# Fitting a minibinder to a TIGR01244 family phosphatase

The starting design is an 81-residue helical minibinder that rests its second and third helices against a TIGR01244 family phosphatase from Paracoccaceae.

Target: MDCKKITPEISVAGQLRPQDVPQAHAMGFRSLICNRPDGEESNQPLFEDIERAAEISGMKAYDIPVSGGGVTEAHVKALAEIWDDLPKPVLLYCRSGARSATLVNAVLKAKRAG

Starting binder: SPDAELARLINQAVRAVGAMKRMPNRARASLLRVIAELRQMIRRGENVEMARFLVDRLHIVIDEKMRKYGGRGGENAAANQ

In silico complex, binder last:
Amino acid sequence: MDCKKITPEISVAGQLRPQDVPQAHAMGFRSLICNRPDGEESNQPLFEDIERAAEISGMKAYDIPVSGGGVTEAHVKALAEIWDDLPKPVLLYCRSGARSATLVNAVLKAKRAG
Amino acid sequence: SPDAELARLINQAVRAVGAMKRMPNRARASLLRVIAELRQMIRRGENVEMARFLVDRLHIVIDEKMRKYGGRGGENAAANQ
Repeated sequence: MDCKKITPEISVAGQLRPQDVPQAHAMGFRSLICNRPDGEESNQPLFEDIERAAEISGMKAYDIPVSGGGVTEAHVKALAEIWDDLPKPVLLYCRSGARSATLVNAVLKAKRAG
Repeated sequence: SPDAELARLINQAVRAVGAMKRMPNRARASLLRVIAELRQMIRRGENVEMARFLVDRLHIVIDEKMRKYGGRGGENAAANQ
């Protein structure tokens, strides 16, 4: 599967399917973060199914859905709150990876400022 | 054959999910959809070692969920305190 590395421990991708989750684990990822709300497209995999596939693969999945209005301070706070306990490497995804990249870069910026 | 054994183990998992009397319908449906994806991986034959790993993991997860959702309704909640 295709993903873009932001740092050695952080990558982003477009929409995952349940069958992509074991591959992510084999690539070394230990957690997944879904930034795409359910229901954006017909045939979009449900987050619950990604979470089930992650459980079977031996990793943790979380959702912090970011709608078309873009990344907000509340999203940044939500991810920052779990960041230190989040198993790494982490893979974040949305439709294309763009919202995920914006979110994680905002979290990294916030942590540098603190 | 290895494919036949994995298919048999998946069929066992599907039957176990059906026997979890206290599992919410939404959770059951999600688990069954993911099991169906694993079955397709086995039919394609693309990665037997990954498929075996995932089938083994699936049974571990099924055992955990049977403790939570299995058995006669409500009876086991007190025993697991």

Binder helix 2 meets the target's Glu48, Asp49, Arg52 and Ala53, while helix 3 covers its Pro22, Glu55 and Ile56. All structures and substitution effects here are computed, not measured. Each candidate is built on, and compared with, the template, meaning the best design so far.

## The faces of helices 2 and 3

The first candidate combines M50N, R57W, L58Y and K65N. Binder Met50 touches the target's Pro22, Arg57 hydrogen-bonds to the backbone of its Glu55 and Ile56, Leu58 rests on Ile56, and Lys65 pairs with Glu55. Predicted affinity turns out far lower. No reliable pose emerges, and the blame cannot be divided among the substitutions.

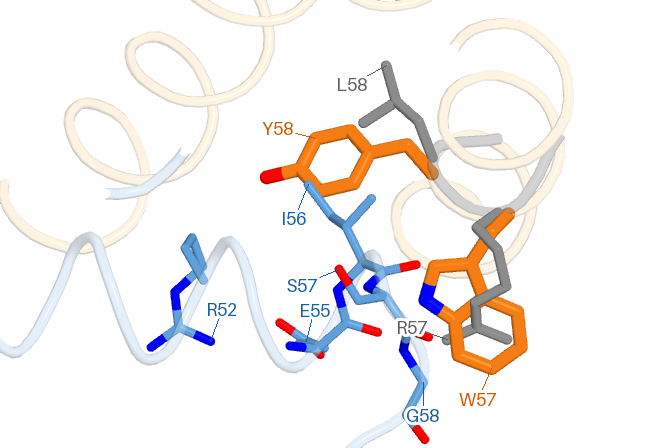
R57W and L58Y overlaid on the template's pose near target Glu55 and Ile56, with old side chains gray, new ones orange and target residues blue. Only one of the repeated predictions is pictured each time, with dashes for its possible hydrogen bonds; the text follows the consensus of the predictions, so the two can differ.

E37Q neutralizes a glutamate that grazes the target's Pro18 and Gln19. The binder is predicted to grip about as tightly as the template. Gln37 settles against Pro18 while binder Ser30 loses its backbone hydrogen bond to target Glu48, perhaps an even trade.

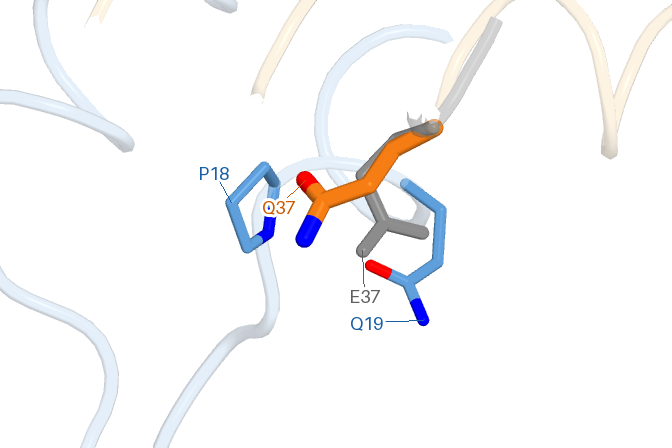
E37Q beside target Pro18 and Gln19.

Next come R26L, S30T, L31R and L54Q. Binder Arg26 and Ser30 engage the target's Glu48 and Asp49, while Leu31 lies against its Arg52 and Leu54 against Pro22. Modelled recognition is much poorer, with no dependable pose. Losing a salt bridge and placing arginine beside arginine could both contribute.

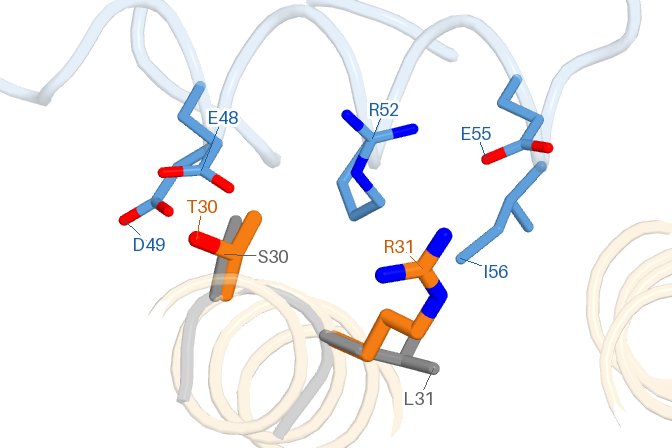
S30T and L31R overlaid on the template's pose near target Glu48, Asp49 and Arg52.

A27L, V34A, L54I and R57M alter Ala27, which skims target Glu48, and Val34, which sits on target Asp49, Arg52 and Ala53, along with Leu54 and Arg57. Together they appear to compromise predicted binding severely. Docking becomes uncertain, possibly because packing and hydrogen bonds are disturbed at once.

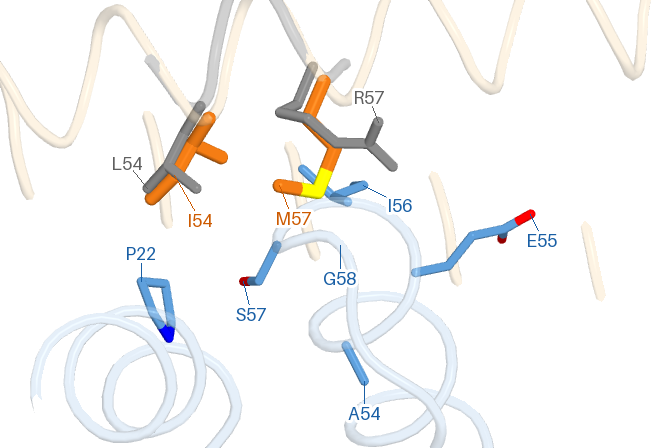
R57M and L54I overlaid on the template's pose near target Pro22, Glu55 and Ile56.

## Around the target's Glu55 and Asp49

V61R replaces a valine nestled against the target's Glu55 and Ile56. The computed result is a large loss in affinity. No convincing pose remains, suggesting that a long, charged side chain fits poorly despite the nearby glutamate.

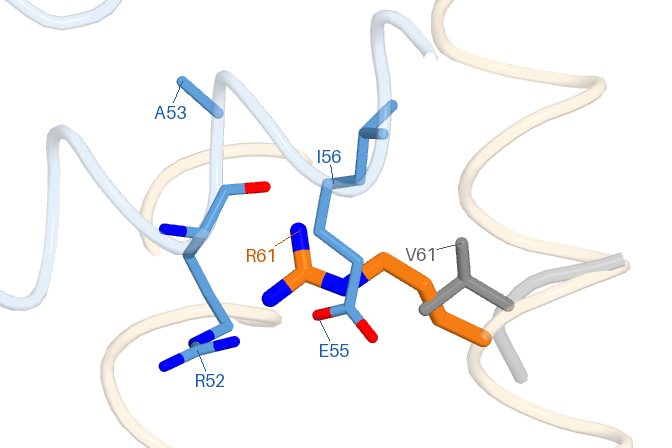
V61R overlaid on the template's pose near target Arg52, Glu55 and Ile56.

V61N puts a small amide at the same spot. Predicted affinity again turns out far lower. The binder docks differently, with Asn61 touching target Ile56 and hydrogen-bonding to its backbone. Both results suggest that this arrangement prefers a compact, nonpolar residue here.

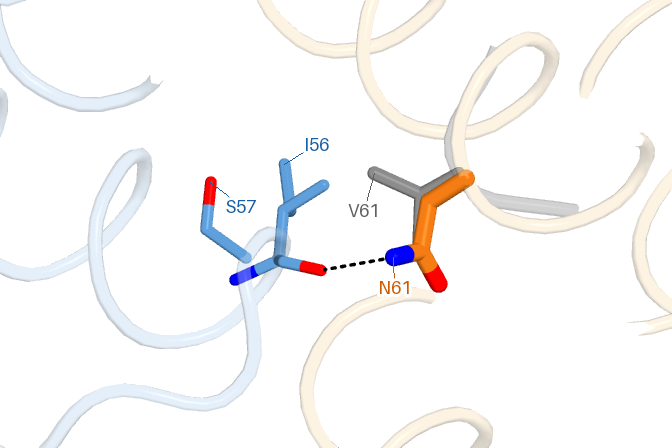
V61N near target Ile56 and Ser57, with the old binder laid onto the new pose.

K65R changes the lysine that pairs with target Glu55 and lies near the like-charged Arg52. The expected grip is about the same. Arg65 keeps both relationships, so either positive side chain seems to serve.

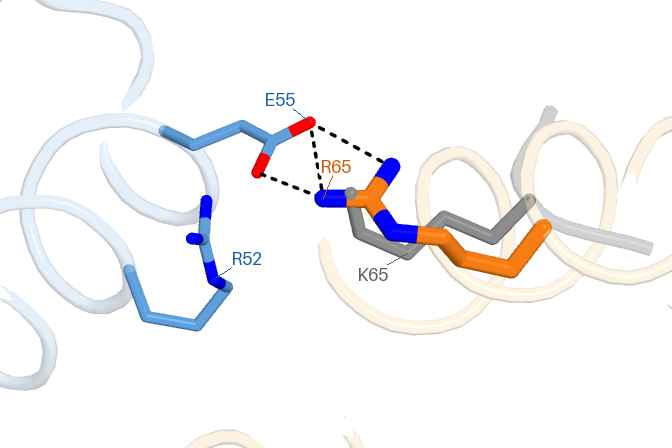
K65R beside target Arg52 and Glu55.

R33H replaces the arginine that forms a salt bridge with target Asp49. Predicted recognition is poorer. His33 touches Pro18 and Asp49, but the bridge is gone and binder Val34 loses contact with Asp49. A shorter, mostly neutral histidine probably cannot replace the ion pair in this pose.

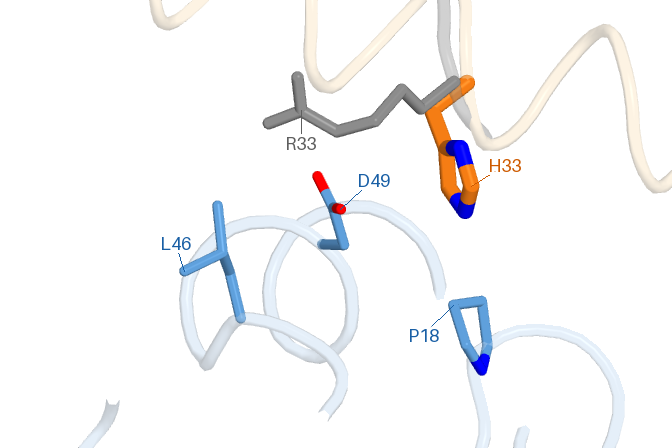
R33H beside target Pro18, Leu46 and Asp49.

## The rim and outer surface

L31Y, F53L, R57F and K65Q change the binder's contacts with target Arg52, Glu55 and Ile56, plus Phe53, which brushes target His25 and Ser57. The set appears to weaken predicted binding greatly. No trustworthy pose is found. Losing both polar links to Glu55 may contribute, though nothing isolates that.

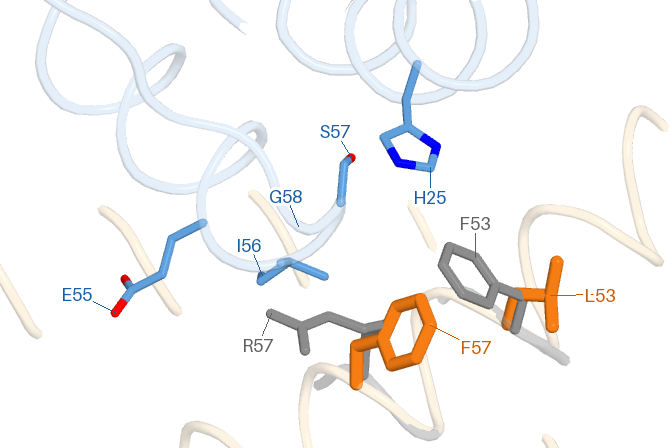
R57F and F53L overlaid on the template's pose near target His25, Glu55, Ile56 and Ser57.

S30E, A36D, N47F and D56E follow. Of these binder residues only Ser30 has steady contacts, with target Glu48 and Asp49. The modelled result is a large loss in affinity, without a settled pose. A glutamate facing two acids is a plausible but unproven cause.

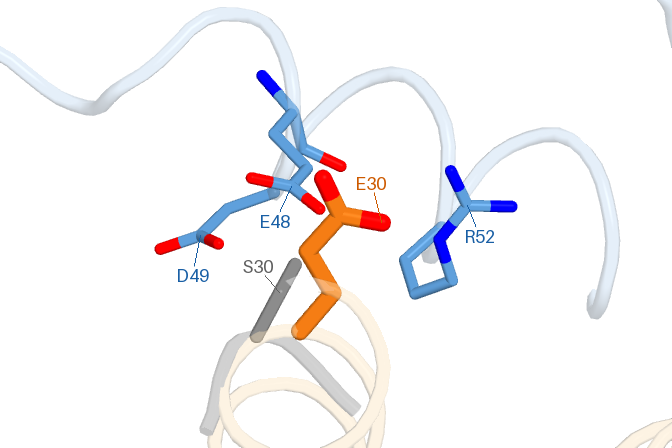
S30E overlaid on the template's pose near target Glu48, Asp49 and Arg52.

P2A, R39E, D56E and D63P span all three helices, at positions with no steady target contact. Predicted affinity turns out higher, and this candidate becomes the template. The new residues also stay clear of the target. Elsewhere, binder Glu37 gains contact with Pro18 and Leu38 with Pro22 and Ile56, while Ser30 loses its bond to Glu48 and Val61 leaves Glu55. The benefit looks indirect, and no single substitution can be credited.

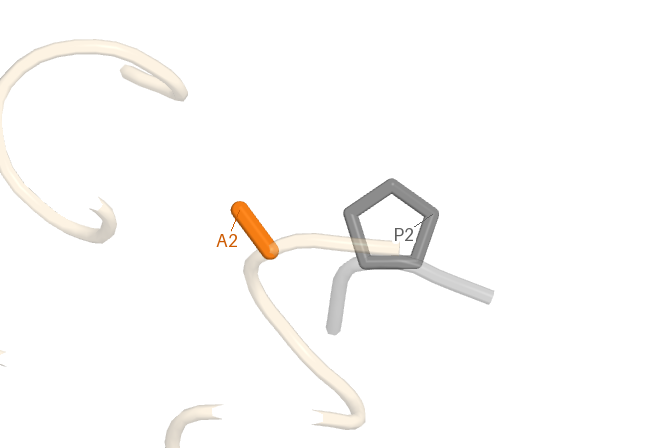
P2A, with the old binder laid onto the new pose and no target residue close enough to draw.

K65F swaps the partner of target Glu55 for an aromatic ring. The binder is predicted to grip more loosely than the new template. Phe65 lies against Arg52 and Glu55 but forms no salt bridge. Since arginine is tolerated here, positive charge probably matters more than added surface.

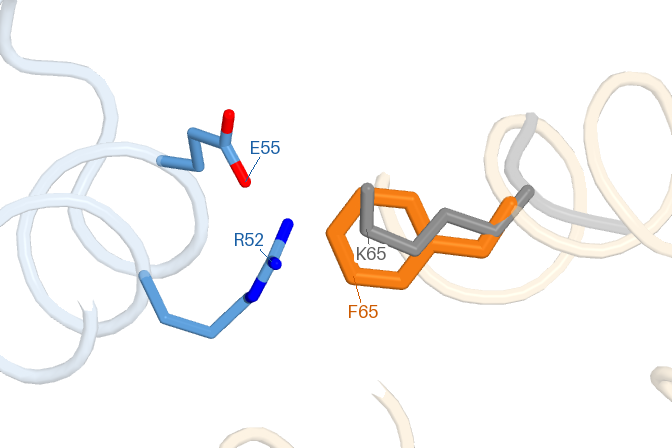
K65F beside target Arg52 and Glu55.

S30G, R33Q, L38V and R57L alter the binder's polar links to target Asp49, Glu55 and Ile56, and Leu38's contact with Pro22 and Ile56. Modelled recognition is intact, but the template stays. The pose is different: the three helix 2 positions largely disengage, and Leu57 meets target Pro18, Arg52, Ala53 and Ile56. New packing may offset the lost bonds.

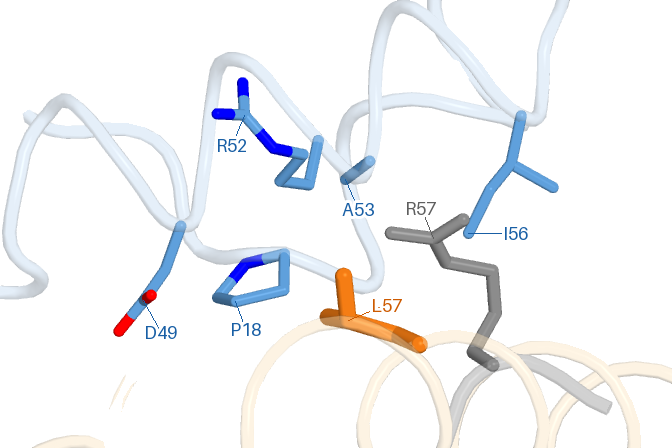
R57L near target Pro18, Arg52, Ala53 and Ile56, with the old binder laid onto the new pose.

S30H enlarges the serine that touches target Glu48 and hydrogen-bonds to Asp49. It appears to compromise predicted binding badly. The binder adopts another pose, with His30 only skimming Glu55. The ring may be too bulky for the serine's niche.

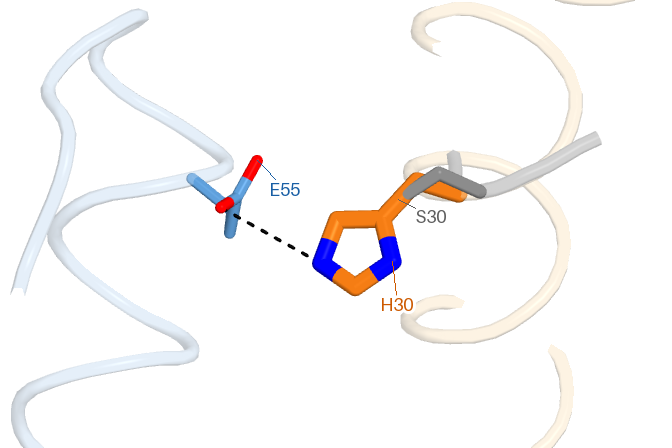
S30H near target Glu55, with the old binder laid onto the new pose.

## The loops and the contacts at target Pro22 and Ile56

M23S changes a binder loop residue with no steady target contact. The computed result is a gain in affinity, and this candidate becomes the template. Ser23 makes no steady contact either, but the pose shifts. On helix 1, Ala7 now meets target Gln19, and Ile10 meets Gln19 and Pro22, while Ser30 and Leu31 on helix 2 let go. The contacts do not explain how the loop causes this.

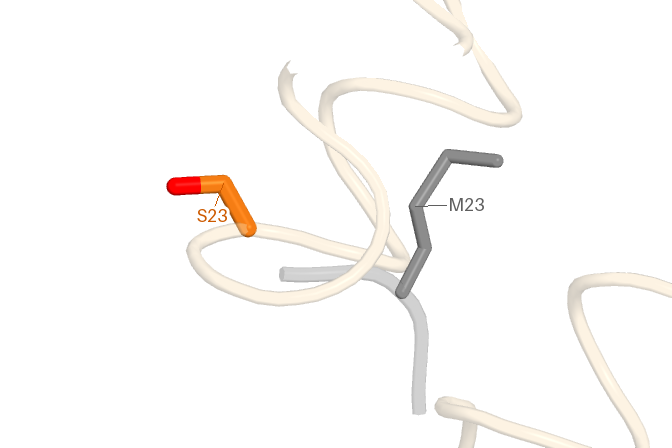
M23S, with the old binder laid onto the new pose and no target residue close enough to draw.

L54V shortens the leucine resting on target Pro22. Predicted affinity is essentially unchanged. Val54 only grazes Ile56, so the Pro22 contact seems dispensable, perhaps because binder Ile10 and Met50 also cover that ring.

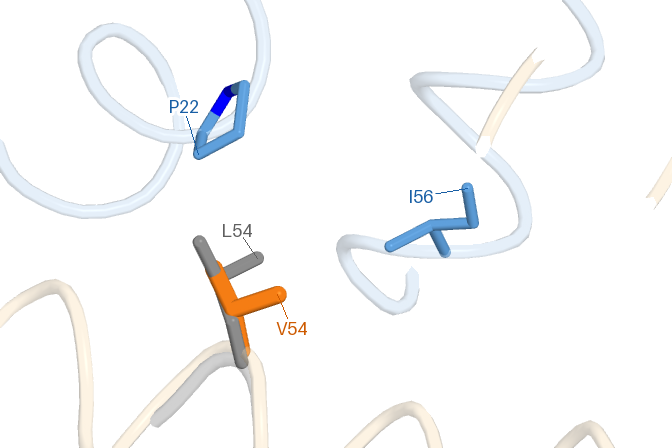
L54V near target Pro22 and Ile56.

R22D, N25E, G71R and E75R rearrange charges at binder positions with no steady target contact. The expected grip matches the template's. The new side chains also stay out of the interface, which probably explains the tolerance.

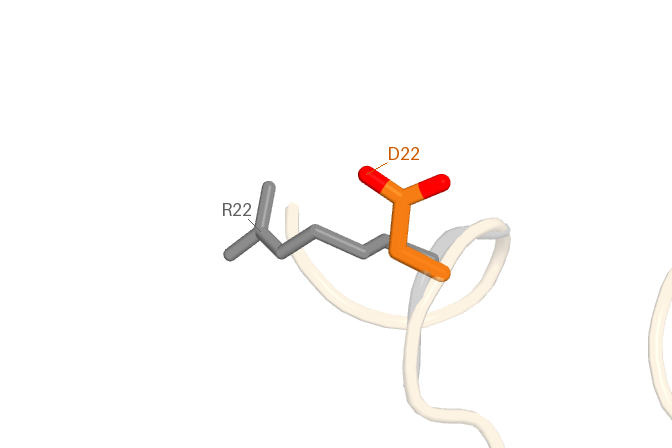
R22D, with no target residue close enough to draw.

A7Q, G18S, L54F and L58Q change binder residues that touch target Gln19, Arg52 (lightly), Pro22 and Ile56, respectively. Predicted recognition is much poorer, and no credible pose results. Crowding and lost hydrophobic contact are both possible causes.

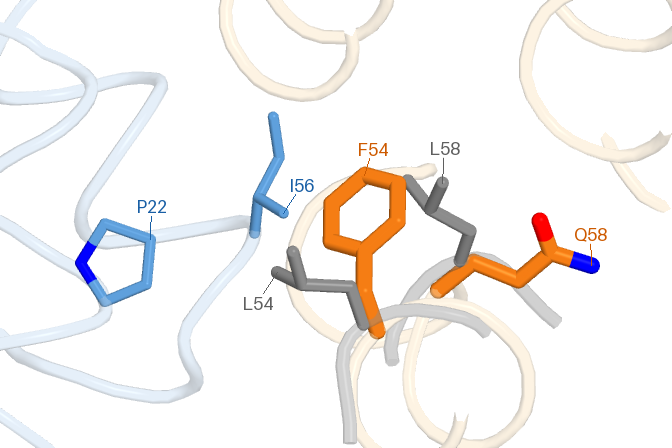
L54F and L58Q overlaid on the template's pose near target Pro22 and Ile56.

L58E puts an acid in place of the leucine lying on target Ile56. It appears to reduce predicted binding sharply. Glu58 finds no steady contact, the pose shifts, and binder Lys65 loses its salt bridge to Glu55. Burying a carboxylate against isoleucine is probably too costly.

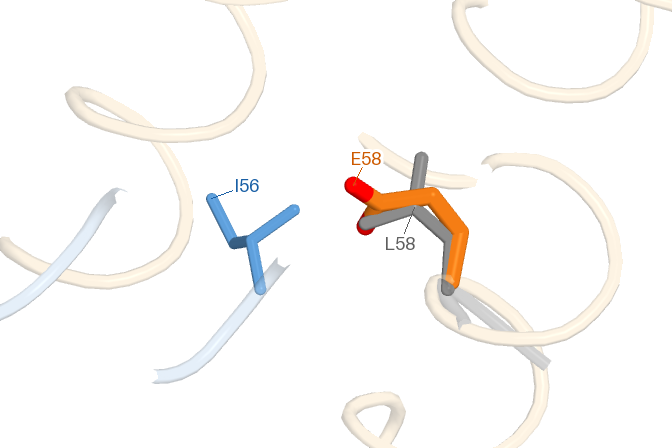
L58E near target Ile56.

## The interface as a whole

The best design is the M23S candidate, which also carries P2A, R39E, D56E and D63P. It is predicted to bind far better than the start, through a confidently modelled interface on helices 1 and 3.

Final binder: SADAELARLINQAVRAVGAMKRSPNRARASLLRVIAELEQMIRRGENVEMARFLVERLHIVIPEKMRKYGGRGGENAAANQ

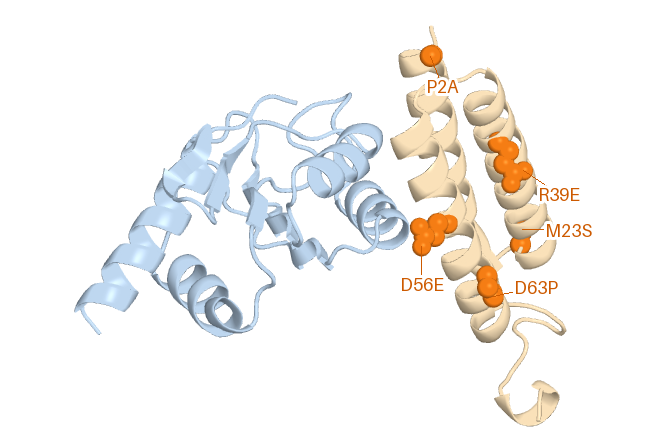
The final complex, with the target pale blue, the binder pale orange and side chains that differ from the start as orange spheres.

The predictions favor nonpolar cover for the target's Pro22 and Ile56. Binder Ile10, Met50 and Leu54 surround the proline, though valine also serves at 54, and Val17 and Leu58 meet the isoleucine. Val14 lies against target Asp49, Arg52 and Ala53, and Phe53 against His25 and Ser57. Ala7 and a hydrogen bond from Asn11 engage target Gln19. The helix 1 preferences rest on the modelled structure, as none is tested alone.

At the polar edge, the predictions favor lysine or arginine at binder position 65, opposite target Glu55, and the modelled pose uses Arg57 to bond to the target's backbone. They disfavor an acid at 58 and phenylalanine at 65, and in the earlier poses, arginine or asparagine at 61 and histidine at 30 or 33. Positions outside the interface also deserve attention, since both predicted gains come from substitutions there that appear to reseat the binder.